The binder covers a surface rich in glycine and isoleucine on the cell shape determination protein CcmA from Sphingomonas. Glycines leave the backbone accessible to hydrogen bonds, while isoleucines offer nonpolar patches.

Target sequence: MENIAGIINESVVVDHDTDLGGIVNGNVTVNPGCLLRLGGIVGGDVILQPGARLHMTGILNGRVVHV

Starting antibody Fv: VH: QVQLVQSGAEVKKPGSSVKVSCKASGGTLSVYINGWVRQAPGQGLEWVGSVIPLVDMRNYARKFQGRVTITADKSSNIAYMELTSLRFEDTAVYYCARQEFDYDDWDYIFPGYAFDVWGQGTTVTVSS VL: QSALTQPPSASGSPGQSVTISCTGTYNDVEYEDYVSWYQQHAGKVPKLMIFEVNKRPSGVPDRFSGSKSGNTASLTVSGLQAEDEADYYCSSYVPRNNTVVFGGGTKLTVL

Binder residues are marked VH or VL, unmarked residues belong to the target, and numbering is sequential along each chain. All structures and binding effects are computed, so experiments might show something different.

The first step is VH L54I/I109V with VL R96E/N98K. VH L54 touches I7 and I23 and hydrogen-bonds to N25, VH I109 grazes G21, VL R96 has no lasting contact, and VL N98 bonds to the L60 backbone. Is the variant a tighter or a looser binder than the start?

Prediction: Tighter, and it becomes the working design. VH I54 keeps the same partners, VH V109 also grazes G39, and VL E96 stays unengaged. VL K98 bonds to the backbone of N61 and G62. Lysine's reach may help, though no replacement is isolated.

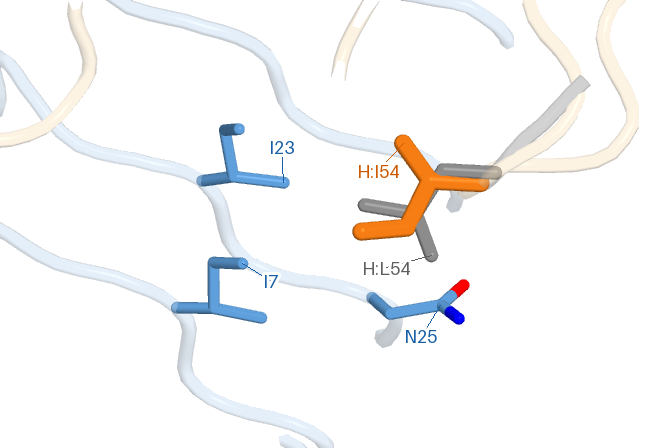
VH L54I beside I7, I23 and N25, with the old side chain gray, the new one orange and target residues blue. The close-ups each come from a single predicted structure, whose polar contacts are dashed; the text follows the consensus of the predictions, so the two can differ.

VL K98V puts valine in place of that CDR-L3 lysine beside N61 and G62. Can you order it without worrying about losing binding?

Prediction: No, binding likely drops, so lysine stays. Valine only brushes L60, and VL Y31 leaves M56. A short nonpolar side chain cannot replace lysine's hydrogen bonds, which probably explains the loss.

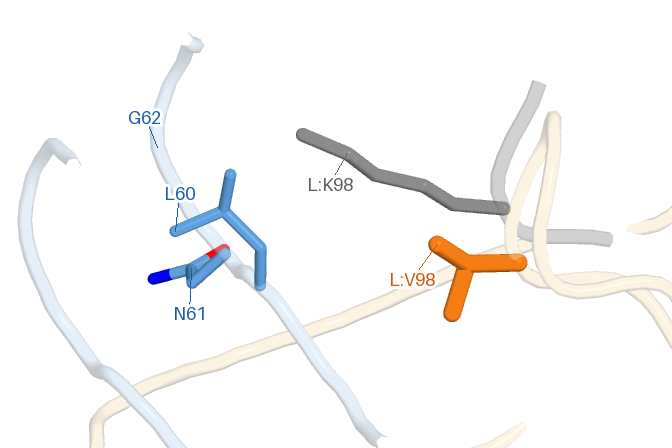
VL K98V near L60, N61 and G62.

VH D104N turns a CDR-H3 aspartate that skims A5 and G6 into its neutral amide. Is binding diminished?

Prediction: No, modelled binding is enhanced, and the replacement is kept. Asparagine skims G6, while VH F110 gains T57, VH P111 gains G58 and I59, and VH I54 loses I7. Removing a charge beside an uncharged surface may help the loop settle.

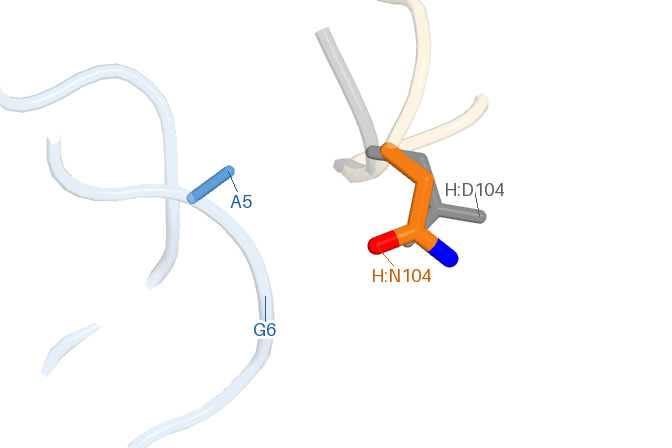
VH D104N beside A5 and G6.

Consider VH I54L/F110S with VL Y31W/K98N. VH I54 contacts I23 and N25, VH F110 rests on G39 and T57, VL Y31 meets M56, and VL K98 bonds to N61 and G62. Does the binder become less sticky?

Prediction: Yes, far less sticky in the model, so none is kept. VH L54 regains I7 but loses the N25 bond, VH S110 merely grazes G39, VL W31 still meets M56, and VL N98 bonds to L60. Lost packing and lost bonds may share the blame.

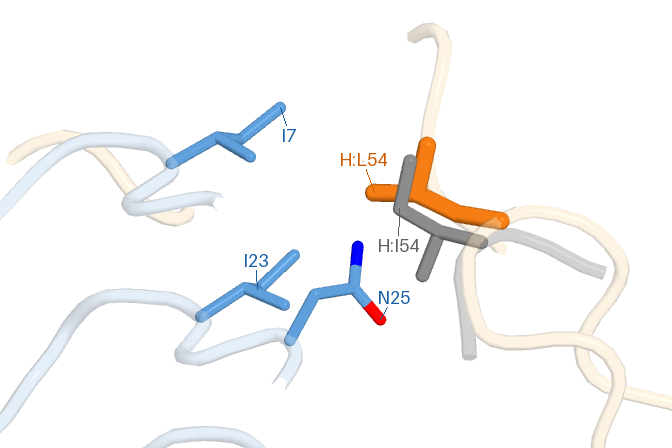
VH I54L with I7, I23 and N25.

VL Y34H/Y93F changes two tyrosines. The first, in CDR-L1, lies against T57 and bonds to the M56 and G58 backbone; the second, in CDR-L3, brushes I59. Relative to the working design, is binding tighter or looser?

Prediction: Looser, so both tyrosines remain. VL F93 still brushes I59, but VL H34 only grazes T57. Histidine is probably too short to reproduce the hydroxyl's bonds, although either replacement could contribute.

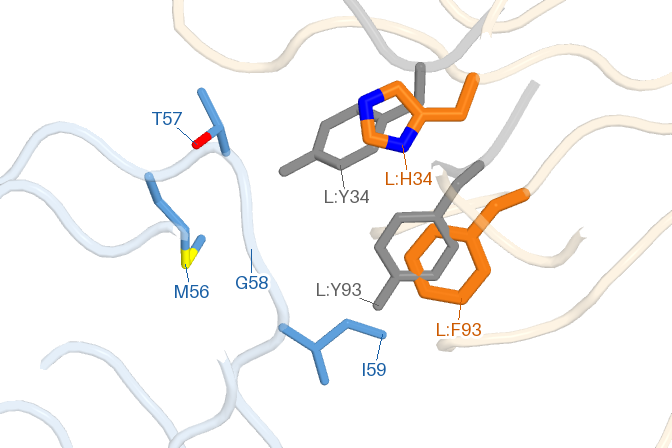
VL Y34H/Y93F along M56, T57, G58 and I59.

VH W106Y/F110L shrinks two CDR-H3 side chains. The tryptophan covers G21 and G39 and bonds to the G21 backbone, while the phenylalanine covers G39 and T57. Can you make this pair without sacrificing binding?

Prediction: No, binding is expected to fall, and the pair is dropped. VH Y106 sits against N3 instead, and VH L110 only skims G39, T57 and G58. Reduced coverage of the glycines may outweigh new contacts elsewhere in the loop.

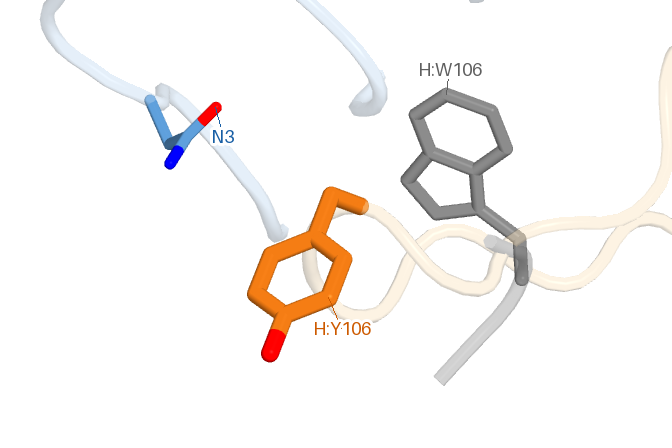
VH W106Y near N3, with the old binder laid onto the new pose.

VH I54L/N104D with VL E96R/K98N restores four starting residues. At present VH I54 contacts I23 and N25, VH N104 skims G6, VL E96 is unengaged, and VL K98 bonds to N61 and G62. Does this step diminish binding?

Prediction: Yes, computed binding is greatly diminished, and the working design stands. VH L54 trades the N25 bond for I7 contact, VH D104 and VL R96 hold nothing steadily, and VL N98 just brushes I59 and L60. This fits the earlier single replacements, which favor VH N104 and VL K98.

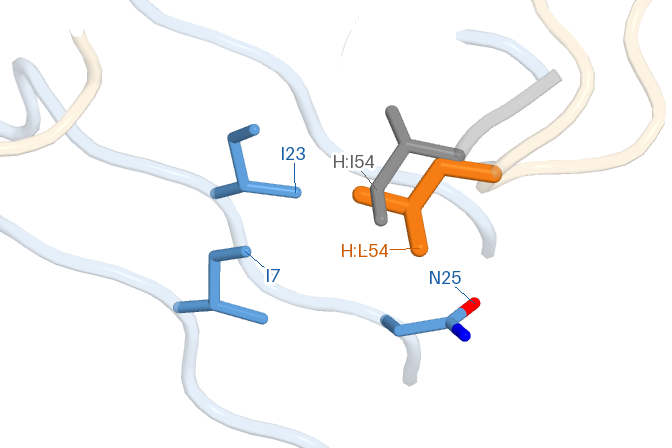
VH I54L next to I7, I23 and N25.

Now take VH I52D/W106Y with VL E32T/P95R. VH I52 leans on I59, VH W106 covers G21 and G39, VL E32 touches T57 and pairs backbones with M56, and VL P95 grazes M56. Is the result less sticky toward the target?

Prediction: Yes, it is expected to be much less sticky and is set aside. No reliable pose emerges, so contacts cannot explain why. A charge beside nonpolar I59 is one suspect.

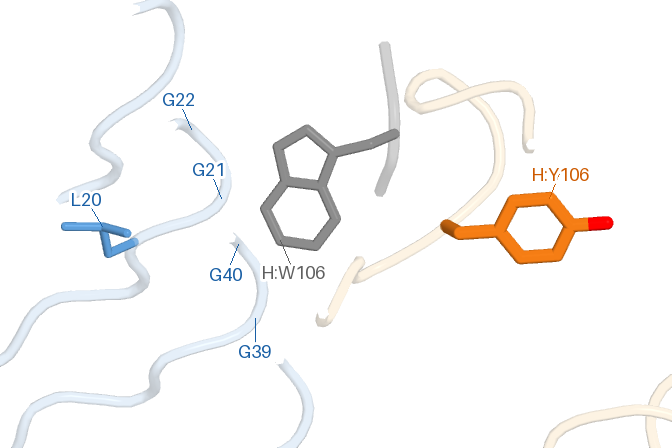
VH W106Y near G21, G22, G39 and G40, with the variant laid onto the earlier design's pose.

The next step joins VH Y103P/D116T to VL V29I. VH Y103, in CDR-H3, lies across G6, I7 and I23, while the other two have no stable target contact. Does the variant bind more tightly or more loosely?

Prediction: More tightly, and all three carry forward. VH P103 keeps those partners and adds a backbone-to-backbone bond with G6, as VH F101 gains G22 and I23. VH T116 and VL I29 remain unengaged. Proline may hold the loop in a suitable shape, though its effect is not isolated.

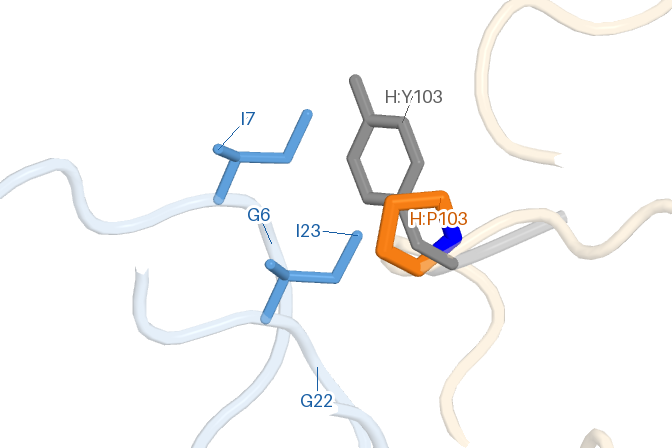
VH Y103P against G6, I7, G22 and I23.

Try VH I52V/P103A/G112D with VL D33N. VH I52 presses on I59 and VH G112 grazes it, VH P103 holds G6, I7 and I23, and VL D33 has no regular partner. Can you order this set and expect to retain binding?

Prediction: No, binding likely weakens, so the set is discarded. The pose shifts: VH A103 retains only I7, VH V52 brushes I41 and I59, and VH D112 and VL N33 are unengaged. VH F101 also loses its packing. The smaller side chains at VH 52 and 103 may fill the interface less well.

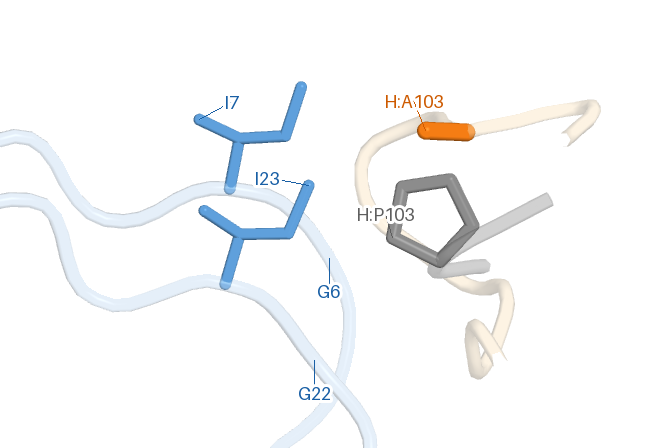
VH P103A beside G6, I7, G22 and I23.

VH W106Y/F110T revisits two positions whose surroundings have changed: the tryptophan now touches N3, and the phenylalanine I41 and I59. Is binding to the target reduced?

Prediction: No, it is enhanced in the model, and both are adopted. VH Y106 lies on A5 and G21, and VH T110 on G39. VH P111 gains G40 and I41, and VH I33 gains I59, suggesting a better seated loop. The same tyrosine appears in earlier losses, so its value may depend on its neighbors.

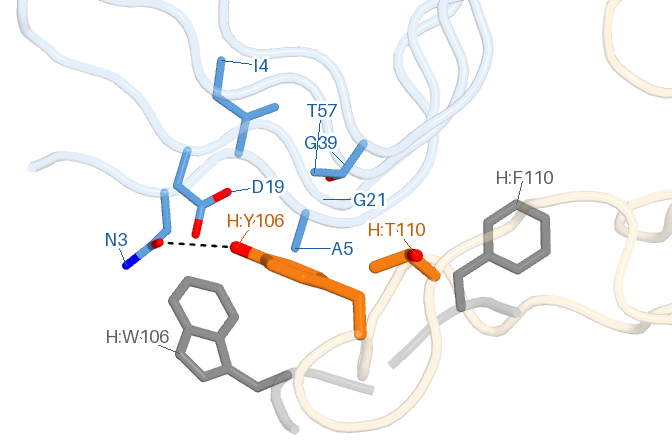
VH W106Y/F110T near N3, A5, G21 and G39, with the old binder laid onto the new pose.

In VL Y34V/Y93E/P95R, the first tyrosine covers T57 and G58 and bonds to the G58 backbone, the second skims G58 through L60, and the proline meets M56. Does replacing them make the binder less sticky?

Prediction: Yes, less sticky as modelled, so nothing carries forward. VL R95 bonds to the M56 and G58 backbone, but VL V34 only grazes T57, and VL E93 G58. The new bonds apparently cannot compensate for the missing rings.

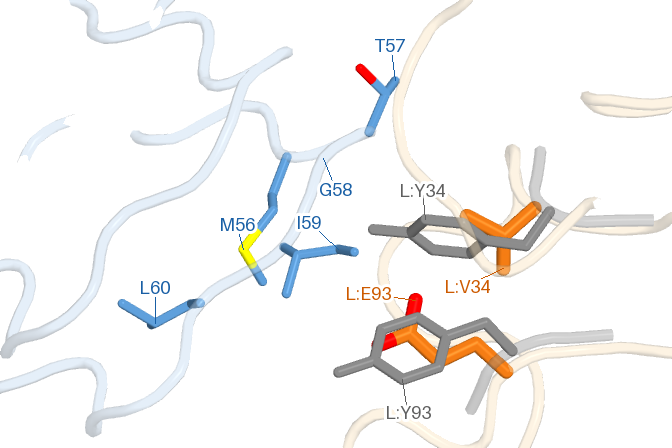
VL Y34V/Y93E along M56 through L60.

VH P103Q/Y106H replaces the proline that bonds to G6 and nestles against I7, G22 and I23, along with the tyrosine on A5 and G21. Is this a tighter or a looser binder than the working design?

Prediction: Far looser, and it is rejected. VH Q103 makes no lasting contact, and VH H106 scarcely reaches A5. A flexible polar residue probably suits the isoleucine patch poorly, though histidine may add to the loss.

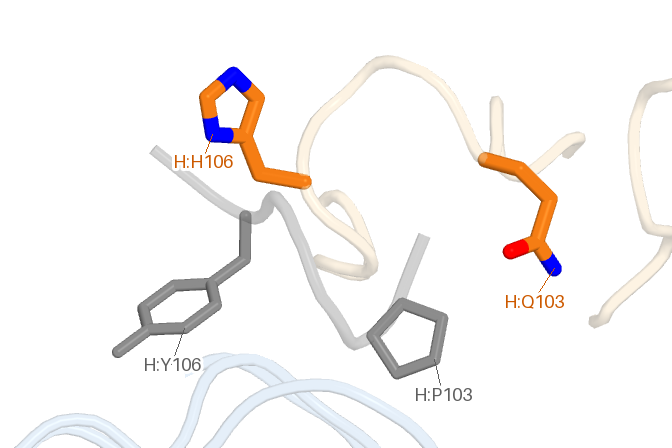
VH P103Q/Y106H, with the old binder laid onto the new pose.

VL Y93M exchanges a ring that only lightly touches G58, I59 and L60 for a flexible chain. Can you order it without risking binding?

Prediction: No, binding likely drops sharply, so tyrosine stays. Methionine finds no steady partner, and VL P95 leaves M56. Such light contacts hardly explain so large an effect; perhaps the ring supports the shape of CDR-L3.

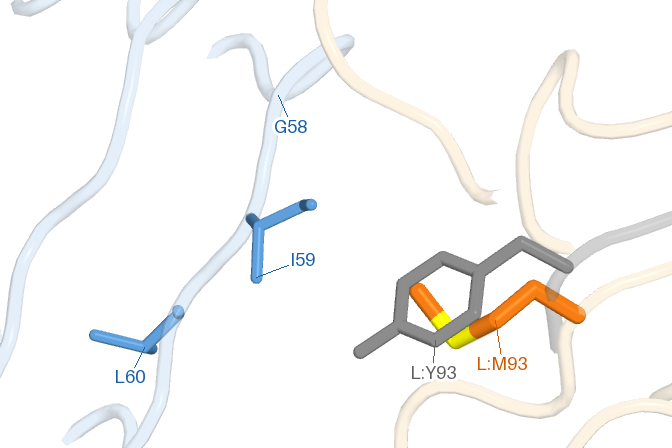
VL Y93M near G58, I59 and L60.

Consider VH I33N/Y106F/P111A with VL Y34N. VH I33, in CDR-H1, meets I59, VH Y106 covers A5 and G21, VH P111 spans G40, I41 and I59, and VL Y34 holds T57 and G58. Is binding diminished here?

Prediction: Yes, modelled binding is strongly diminished, and the working design is unchanged. VH N33 only brushes I59, and VL N34 bonds to the T57 backbone but loses the ring's packing. VH F106 and A111 keep their partners and add others, so the two asparagines are plausible but unproven causes.

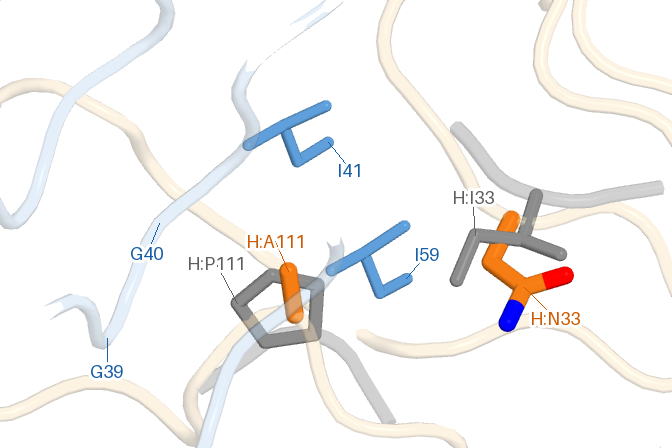
VH I33N/P111A beside G39, G40, I41 and I59.

VH F101Y/P103V comes with VL Y34L. VH F101 bridges I23 and I41, VH P103 contacts G6, I7, G22 and I23, and VL Y34 holds T57 and G58. Does the binder lose stickiness?

Prediction: Yes, a large loss is computed, and the step is discarded. VH Y101 swaps isoleucine packing for a bond to the G21 backbone, VH V103 keeps the G6 bond but loses G22, and VL L34 just grazes T57. Losing close contact at two aromatic positions is a likely reason.

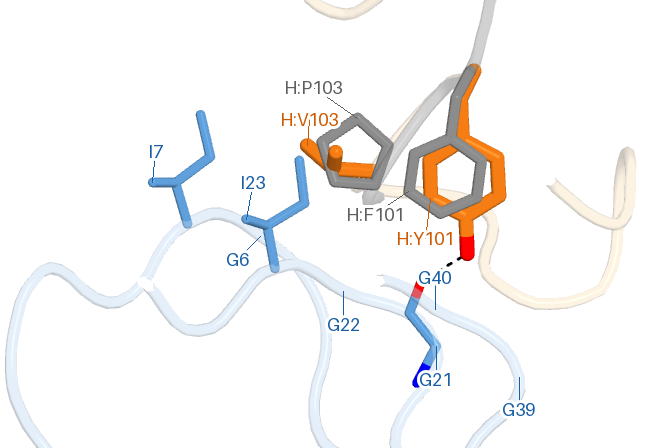
VH F101Y/P103V near G6, I7, G21, G22 and I23.

The best design overall carries VH L54I/Y103P/D104N/W106Y/I109V/F110T/D116T and VL V29I/R96E/N98K. It has a confidently modelled interface and is predicted to bind far better than the start.

Final sequence: VH: QVQLVQSGAEVKKPGSSVKVSCKASGGTLSVYINGWVRQAPGQGLEWVGSVIPIVDMRNYARKFQGRVTITADKSSNIAYMELTSLRFEDTAVYYCARQEFDPNDYDYVTPGYAFTVWGQGTTVTVSS VL: QSALTQPPSASGSPGQSVTISCTGTYNDIEYEDYVSWYQQHAGKVPKLMIFEVNKRPSGVPDRFSGSKSGNTASLTVSGLQAEDEADYYCSSYVPENKTVVFGGGTKLTVL

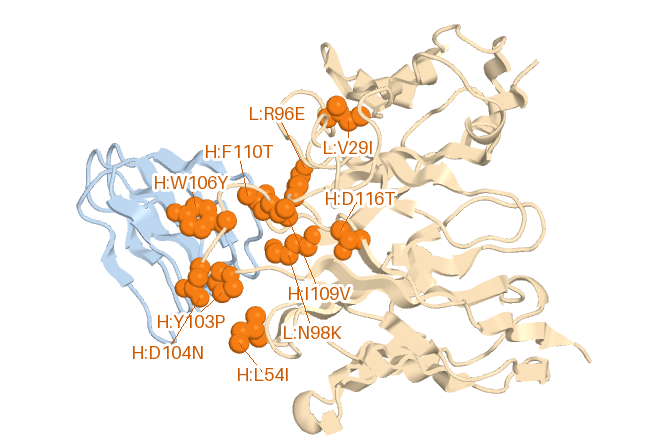
The whole final complex, with the target pale blue, the binder pale orange and side chains that differ from the start as orange spheres.

For this target, the predictions favor nonpolar cover over the isoleucines: VH V31, I54 and F101 on I23, VH V55, F101 and P111 on I41, and VH I33, I52, M57, P111 and Y113 on I59. Along the glycines they favor a close-fitting CDR-H3, with rigid VH P103 and neutral VH N104 bonding to G6. In that setting, aromatic VH Y106 and compact VH T110 work as a pair.

On the light chain, they favor tyrosine at VL 34 to reach the G58 backbone, tyrosine at VL 93 despite its faint contacts, and a long hydrogen-bond donor, lysine, at VL 98. Single replacements argue against aspartate at VH 104, valine at VL 98 and methionine at VL 93. Combined steps suggest, less firmly, avoiding shorter side chains at VL 34 and polar or charged ones against the isoleucines.